Client: The chemical problem here is a mixed surface. The target shows greasy helix side chains beside a strand whose backbone still wants hydrogen-bonding partners, so a binder must bury oil and satisfy polar groups at once. The target is an MPN domain-containing protein from Rhabditida, and the binder is a 66-residue minibinder.

Target sequence: MASNLTVKVHPVVYMTIVDSYLRRQRPTKAGQPANDKALGTLMGFYEKDAVQVTNCFAIPFSELRDDLELDDSFNQQMIQMLKRAAPTEQPVGWFYTSSDLSSNCLIYHDYYNRVINEVYLLSIFL

Starting binder sequence: SELEEAAEEVAEEVAEAFREIFGLDDDLEVEPSARETSDGSRIIEVDLTANGKPYQVQIVQPKPKN

The two are predicted to dock like this:
């Protein structure tokens, strides 16, 4: 029974996620409540004993209490474009940022389980 | 342990990334921890403070599949 893969997250991934989060802390133009969360796809590749997380991108989404509405077409388009640039890369997981540890991650996990064969989660809580 | 070593490696990566993000000259103190959930997933957590604000990086590694 294989019990673990080593998870290797490249620095650019952390940078992208934190930058996405910080960018969302600013008020929107019309004074609308800003969505202070970032959600996105992790890209990388699997090795025998590891998963390498090499890139990521944020996805437009809105969150209701029990529902997630995300731009799946954007997600699929980005995945295909990134795979053209780096053919060895594939979706390996997802990321989520929140100012609140009580966030309901199960809805996001359910979506990504349908899209990605194995799912790794990187969360940054503030 | 193997899990504890993994958490320390992640902590070093997080510290390096956050120093660069925030342009910090000093070493950034980070607190790694790791645990295994009842469903067999592994959770690696790294707590830190940067520019007076707390962050927690959490990596959830799902249970391996056969």
């Amino acid at each position: 029974m294989a019990s673990n893969l080593t998870v290797k997250v490249h620095p650019v991934v952390y940078m992208t996620i934190v930058d996405s989060y910080l960018r969302r802390q600013r008020p929107t133009k019309a004074g609308q409540p800003a969505n202070d969360k970032a959600l996105g796809t992790l890209m990388g590749f699997y090795e025998k004993d590891a998963v390498q997380v090499t890139n990521c991108f944020a996805i437009p989404f809105s969150e209701l209490r029990d529902d997630l509405e995300l731009d799946d077409s954007f997600n699929q388009q980005m995945i295909q474009m990134l795979k053209r640039a780096a053919p060895t890369e594939q979706p390996v997981g997802w990321f989520y940022t929140s100012s609140d540890l009580s966030s309901n991650c199960l809805i996001y996990h359910d979506y990504y389980n349908r899209v990605i064969n194995e799912v790794y989660l990187l969360s940054i809580f503030l | 342990s193997e899990l504890e070593e993994a958490a320390e490696e992640v902590a070093e990566e997080v510290a390096e990334a956050f120093r660069e993000i925030f342009g910090l000259d000093d070493d950034l103190e980070v607190e790694p921890s790791a645990r295994e959930t009842s469903d067999g997933s592994r959770i690696i957590e790294v707590d830190l403070t940067a520019n007076g604000k707390p962050y927690q990086v959490q990596i959830v590694q799902p249970k391996p599949k056969n």

How does the binder meet that surface, and what do the verdicts rest on?

Consultant: Helix 1 of the binder lays Val14, Ala17, Phe18, Ile21 and Phe22 against the target's helices. Strand 3 pairs with the target's strand through backbone hydrogen bonds from Gln56, Gln58 and Val60 to Phe125, Ser123 and Leu121. Nothing has been measured in a laboratory: the structures are computed, and each mutation is judged by how a structure prediction model scores the interface.

Client: Take the starting design as the current lead. What does arginine in place of the binder's Gln61, near the end of strand 3, do?

Consultant: The modelled interface deteriorates, so the starting design remains the current lead. Gln61's side chain hydrogen-bonds to the backbone of the target's Leu5 and touches Val7 and Tyr120. Arginine keeps only Tyr120, and Pro64 nearby loses Ser3. The lost contacts probably account for the drop.

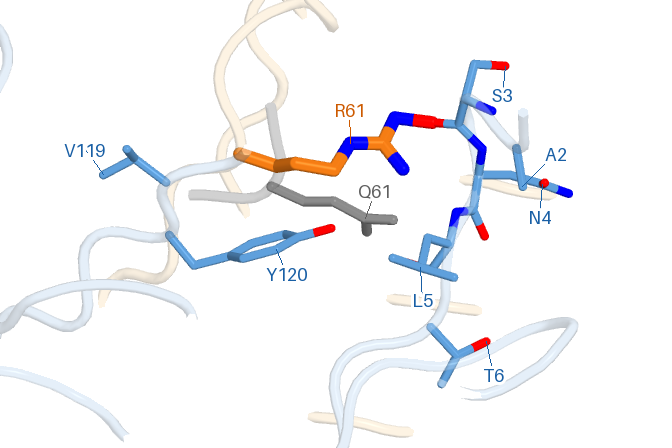
Arginine in place of the binder's Gln61 (old side chain gray, new one orange), near the target's Leu5 and Tyr120 (blue). The close-ups each come from a single predicted structure, whose polar contacts are dashed; some don't hold up in repeat predictions, and the text doesn't count them.

Client: And tryptophan in place of Val14, on helix 1?

Consultant: It is predicted to be strongly deleterious, and the current lead is unchanged. Val14 rests against the target's Tyr14. Tryptophan has no reliably predicted position there, perhaps because it is too bulky for the space valine fills.

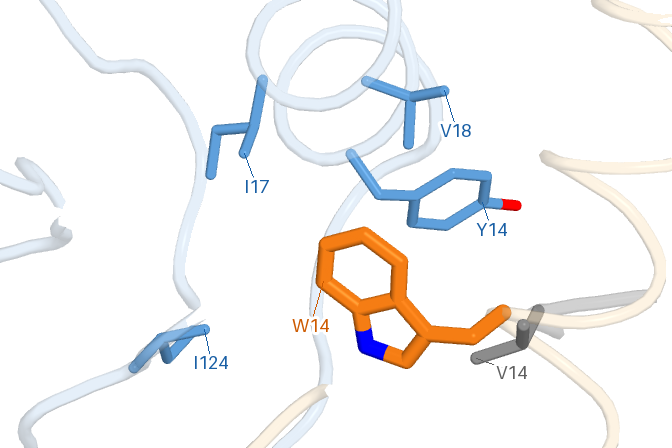
Tryptophan in place of the binder's Val14, near the target's Tyr14 and Val18.

Client: The next candidate carries two mutations on helix 1: valine in place of Phe18 and isoleucine in place of Phe22.

Consultant: The predicted effect is strongly negative, and the candidate is dropped. In the current lead, Phe18 covers the target's Val18 and Phe22 covers its Leu22. Neither replacement is placed with confidence. Both are smaller and lack a ring, which likely leaves the hydrophobic surface poorly covered, but the pair can't be separated.

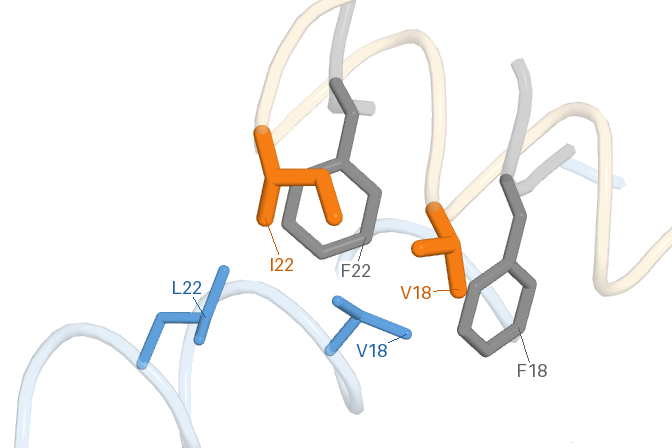
Valine in place of Phe18 and isoleucine in place of Phe22 on the binder, near the target's Val18 and Leu22.

Client: What if Phe18 alone changes, to tyrosine, keeping the ring?

Consultant: The modelled interface still deteriorates badly, and the current lead stands. Tyrosine keeps the contact with the target's Val18, while Pro64, far along the chain, loses Ser3. The likeliest reason is the added hydroxyl, a polar group in a hydrophobic spot.

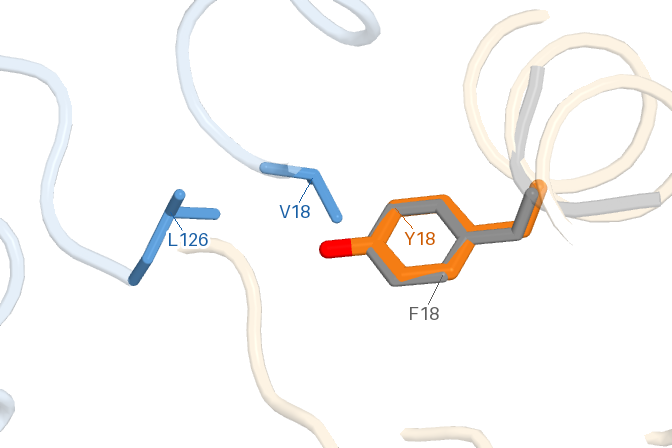
Tyrosine in place of the binder's Phe18, near the target's Val18 and Leu126.

Client: Moving to strand 3: aspartate in place of Tyr55, together with alanine in place of Asn66 in the C-terminal tail.

Consultant: This is predicted to be highly deleterious, so nothing carries forward. Tyr55 lies on the target's Leu126, whereas aspartate finds no dependable place. A small charged group suits a leucine poorly, which may explain much of the loss. Asn66 only grazes Met1 beforehand, though its share is untested.

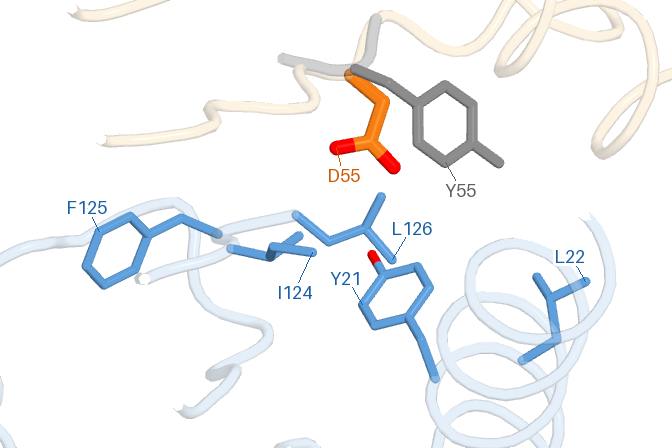
Aspartate in place of the binder's Tyr55, near the target's Leu22 and Leu126.

Client: Also on strand 3, glutamate in place of Lys53 with proline in place of Ile59?

Consultant: The predicted effect is severely negative, and the current lead is kept. Lys53 has only marginal contact with the target's Tyr21 and Leu126, while Ile59 covers Leu122. Neither new residue is confidently placed. Proline fits poorly within a strand, so it is the likelier culprit, though the pair doesn't prove it.

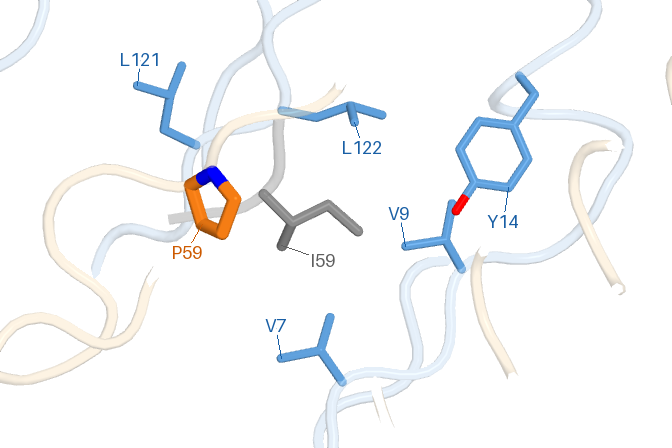
Proline in place of the binder's Ile59, laid onto the earlier design's pose, near the target's Val7 and Leu122.

Client: Now arginine in place of Phe18, combined with methionine in place of Tyr55.

Consultant: The modelled interface deteriorates greatly, and the candidate is set aside. Methionine still reaches the target's Leu126, as Tyr55 does. Arginine, however, keeps no stable contact where Phe18 covers Val18. A charged side chain is probably a poor substitute there, although the two effects aren't isolated.

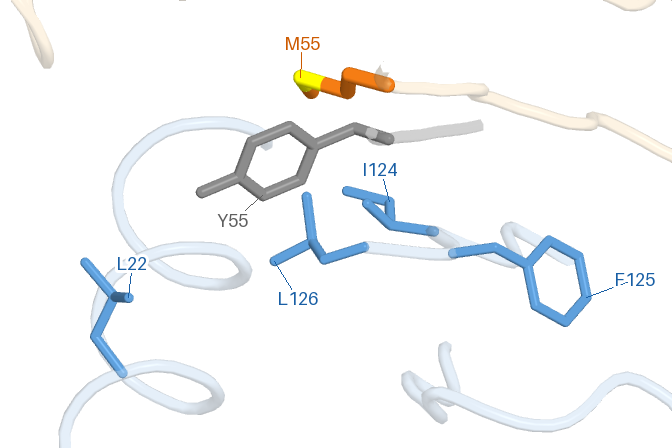
Methionine in place of the binder's Tyr55, near the target's Leu22 and Leu126.

Client: Does adding hydrophobic bulk help: phenylalanine in place of Glu20 on helix 1, and methionine in place of Val60 on strand 3?

Consultant: The pair is predicted to be neutral, so the current lead doesn't change. Phenylalanine touches the target's Met15, just as Glu20 does. Methionine keeps the backbone pairing with Leu121 and adds side-chain contact to it, while Ala17 gains Pro11. The contacts don't show why these additions bring no benefit.

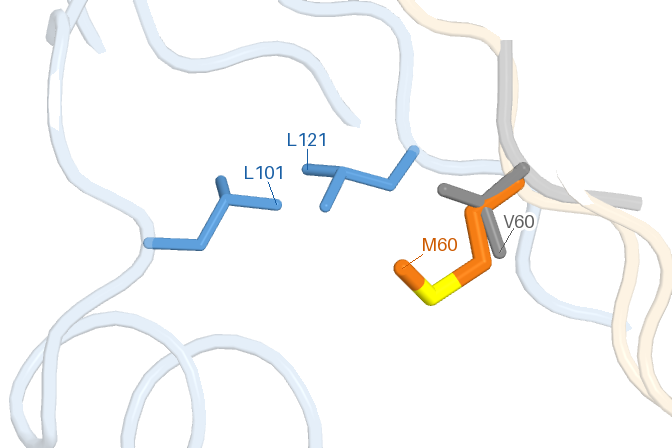
Methionine in place of the binder's Val60, near the target's Leu101 and Leu121.

Client: Just past strand 3 is a loop. What does phenylalanine in place of Pro62 do?

Consultant: The modelled interface improves, and this becomes the current lead. Pro62 sits against the target's Val119 and Tyr120; phenylalanine reaches His109 and Leu121 instead. Pro64 loses Ser3, yet the exchange is favorable overall. A large aromatic side chain plausibly suits this patch better than compact proline.

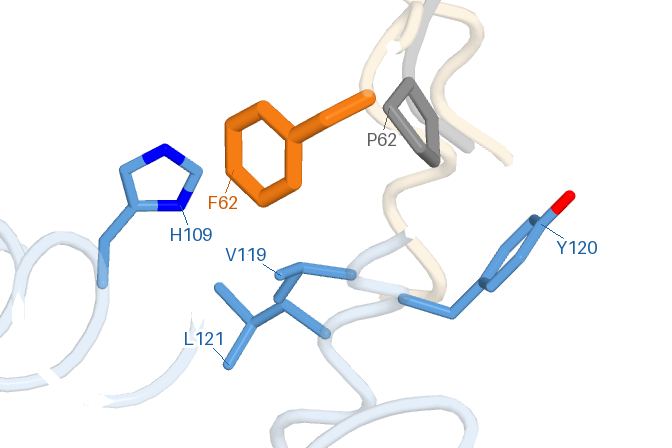
Phenylalanine in place of the binder's Pro62, near the target's His109 and Leu121.

Client: With Phe62 in place, what about arginine in place of Gln61 again?

Consultant: This time it is predicted to be harmless, but no gain, so the Phe62 design stays. Gln61 now touches the target's Val7 and Tyr120. Arginine holds both, adds Leu5 and Leu122, and its side chain hydrogen-bonds to Leu5's backbone. Better-kept contacts fit the milder result, but the extra ones earn nothing visible.

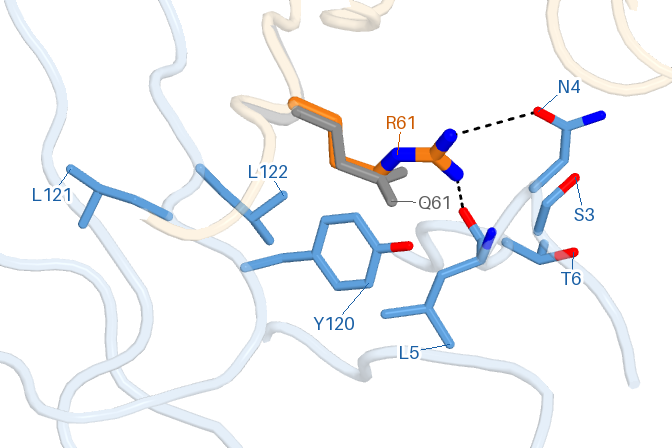
Arginine in place of the binder's Gln61 beside Phe62, near the target's Leu5 and Tyr120.

Client: And the same arginine at position 61 paired with methionine in place of Glu20?

Consultant: The pair is predicted to be beneficial and becomes the current lead. Met20 moves from the target's Met15 to Pro11. Arg61 keeps Tyr120 and forms a salt bridge with Glu118, a match of opposite charges, while Lys65 gains Asn117. Arginine alone is neutral on this same background, so the gain needs Met20, either by itself or in combination.

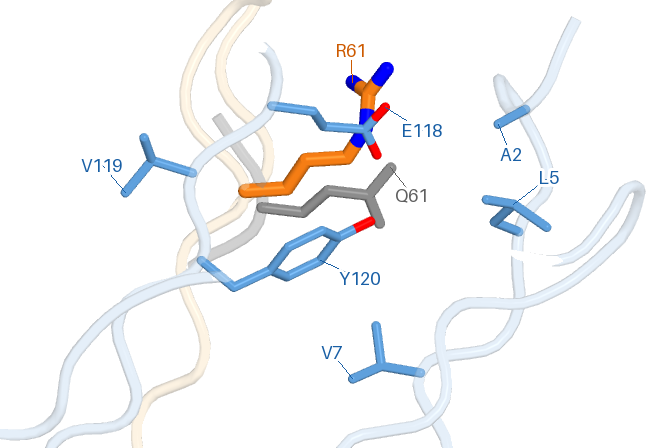
Arginine in place of the binder's Gln61, near the target's Glu118 and Tyr120.

Client: From there, proline in place of Gln56 on strand 3, plus methionine in place of Phe62?

Consultant: The predicted effect is negative, and the current lead holds. Phe62 contacts the target's His109, Val119 and Leu121, with a backbone hydrogen bond to Val119. Methionine retains that bond and His109 but loses the other side-chain contacts. Proline keeps Gln56's listed contacts with Phe125. Elsewhere, Phe22 loses Leu22 and Lys65 loses Asn117, while Ala17 and Phe18 gain Pro11 and Ile124. Blame can't be divided.

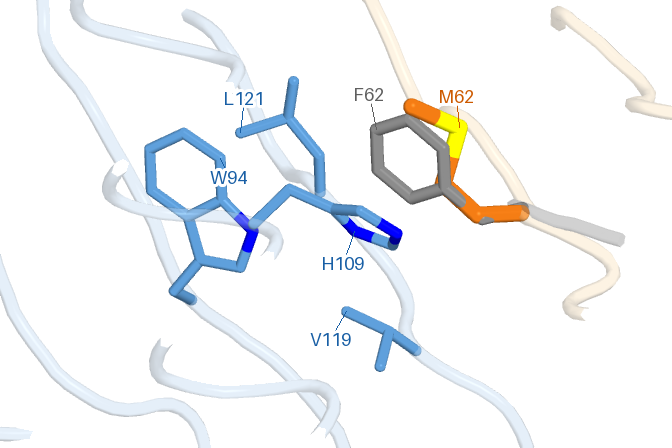
Methionine in place of the binder's Phe62, near the target's His109 and Leu121.

Client: Methionine at 62 again, now with leucine in place of Phe22 on helix 1?

Consultant: This is predicted to be severely harmful, and it goes no further. Leu22 of the binder hardly meets the target's Leu22, which Phe22 covers well. Met62 keeps only His109, losing even the backbone bond to Val119. Lys65 also loses Asn117, though Arg61 gains Leu5. Loss of both aromatic rings is a reasonable explanation for the pair.

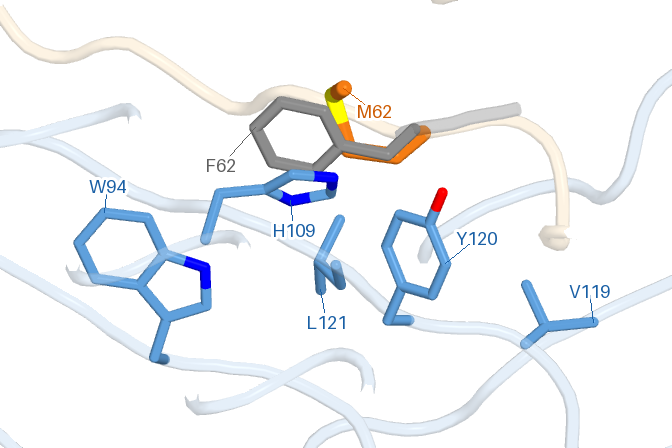
Methionine in place of the binder's Phe62, near the target's His109, Val119 and Leu121.

Client: What of leucine in place of Glu13 on helix 1, with isoleucine in place of Val60?

Consultant: The modelled interface deteriorates sharply, so the current lead survives. Glu13 touches the target's Lys8 and hydrogen-bonds to Val9's backbone and to Tyr14; leucine touches only Tyr14. Ile60 meets Phe125 rather than Leu121 and loses the backbone pairing. The whole pose shifts, so neither mutation can be blamed separately. Leucine's inability to replace Glu13's polar contacts is one plausible factor.

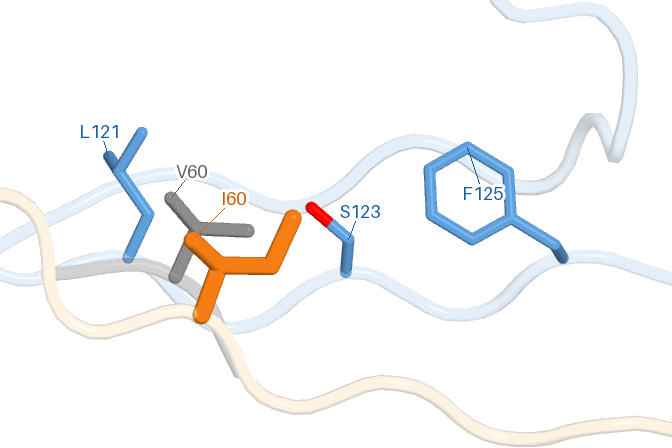
Isoleucine in place of the binder's Val60, near the target's Leu121 and Phe125.

Client: Can position 62 be tested alone, with leucine in place of Phe62?

Consultant: Yes, and the predicted effect is negative; Phe62 stays. Leucine keeps the target's His109 but loses side-chain contact with Val119 and Leu121. Its backbone hydrogen bond goes to Leu121 instead of Val119. With nothing else mutated, the loss belongs to this position, probably because leucine is smaller and lacks an aromatic ring.

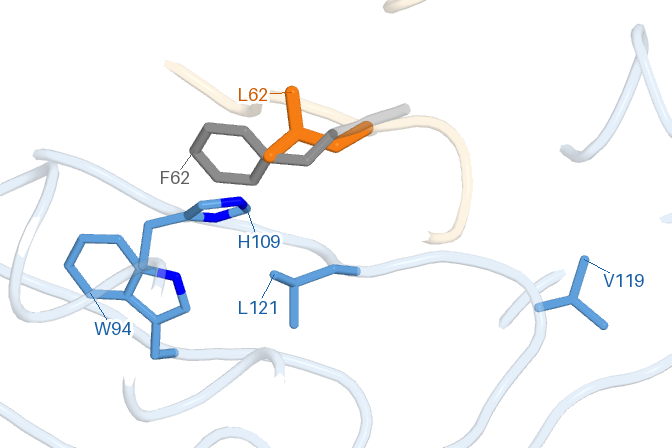
Leucine in place of the binder's Phe62, near the target's His109 and Leu121.

Client: How about glutamine in place of Glu13, with glutamate in place of Arg42 on strand 2?

Consultant: Together they are predicted to be neutral, so the current lead remains. Glutamine still touches the target's Lys8, hydrogen-bonds to Tyr14 and to the backbone of Val9, and adds Val7's backbone. Staying polar may be what matters. Position 42 has only a faint contact with Leu5 before and after.

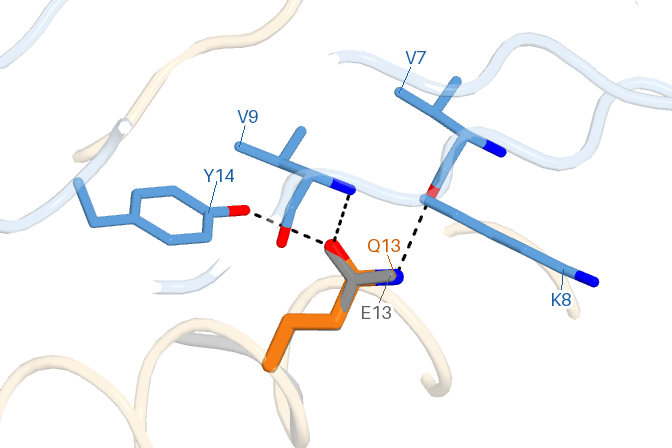
Glutamine in place of the binder's Glu13, near the target's Lys8, Val9 and Tyr14.

Client: Next, asparagine in place of Glu2 at the start of helix 1, and phenylalanine in place of Gln56 on strand 3.

Consultant: The modelled interface improves, and this pair becomes the current lead. Glu2 gives up a hydrogen bond to the target's Asn4, leaving Asn2 just brushing Leu5. Phe56 keeps the same backbone pairing and side-chain contact with Phe125. An aromatic ring may suit Phe125 better, but the contact list doesn't demonstrate it, and the mutations aren't separated.

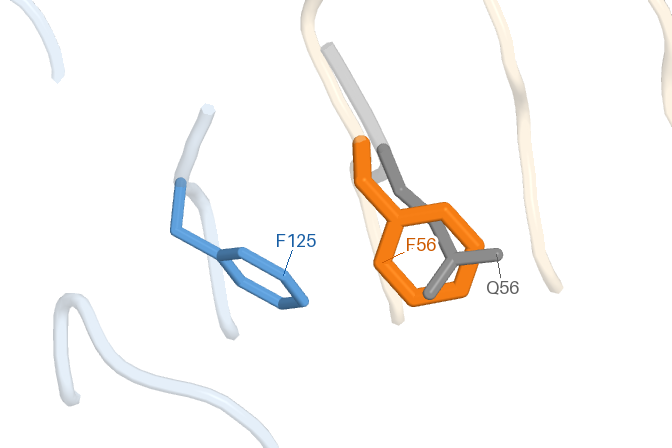
Phenylalanine in place of the binder's Gln56, near the target's Phe125.

Client: And trimming strand 3, with alanine in place of Tyr55 and threonine in place of Val60?

Consultant: The predicted effect is neutral, so the current lead is retained. Alanine keeps the target's Leu126 but loses Leu22. Threonine keeps the backbone pairing with Leu121 but not the side-chain contact. Phe18 gains Tyr14 and Leu126, and Met20 swaps Pro11 for Met15, while Phe22 loses Leu22. Those gains may offset the losses.

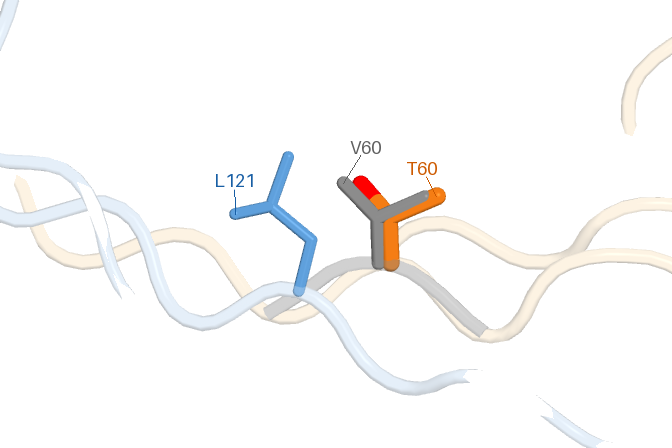
Threonine in place of the binder's Val60, near the target's Leu121.

Client: Which design is best overall?

Consultant: The one carrying Asn2, Met20, Phe56, Arg61 and Phe62. Its modelled interface is far better than the starting design's, and its pose is predicted with confidence. Whether it really binds is unknown.

Final binder sequence: SNLEEAAEEVAEEVAEAFRMIFGLDDDLEVEPSARETSDGSRIIEVDLTANGKPYFVQIVRFKPKN

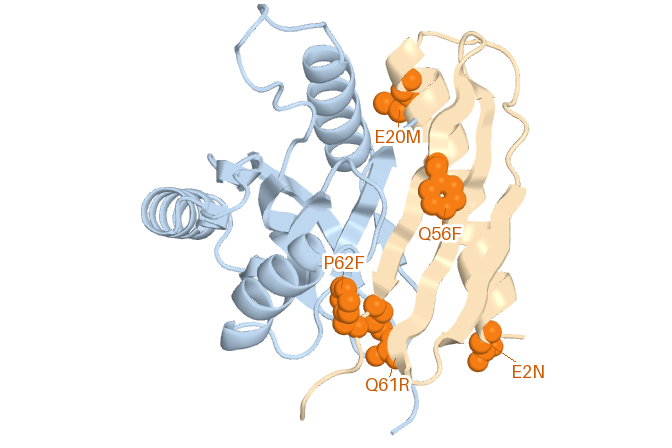
The whole final complex, with the target pale blue, the binder pale orange and the side chains that differ from the start as orange spheres.

Client: So what does this target want from a binder?

Consultant: The predictions favor an aromatic, uncharged helix face. Phe18 is the clearest case: even tyrosine alone is strongly harmful. Phe22 also looks important, though its replacements are tested only in pairs. Val14 should stay compact, at least compared with tryptophan. At position 13, a polar side chain that can hydrogen-bond near Val9 and Tyr14 looks safer than leucine, again from paired evidence.

On strand 3, keep the backbone pairing with Phe125, Ser123 and Leu121, and avoid proline at Ile59. Position 60 tolerates methionine or threonine in neutral pairs; isoleucine appears only in a harmful one. Tyr55 is less clear-cut, since alanine is tolerated in one pair while aspartate belongs to a very poor one.

Position 62 wants phenylalanine, which outperforms proline and leucine in single swaps. Arginine at 61 depends on its surroundings: harmful beside Pro62, neutral beside Phe62, and part of a gain with Met20. Phe56 is promising but unproven alone. Above all, the predictions favor matching chemistry to each patch over simply collecting more contacts.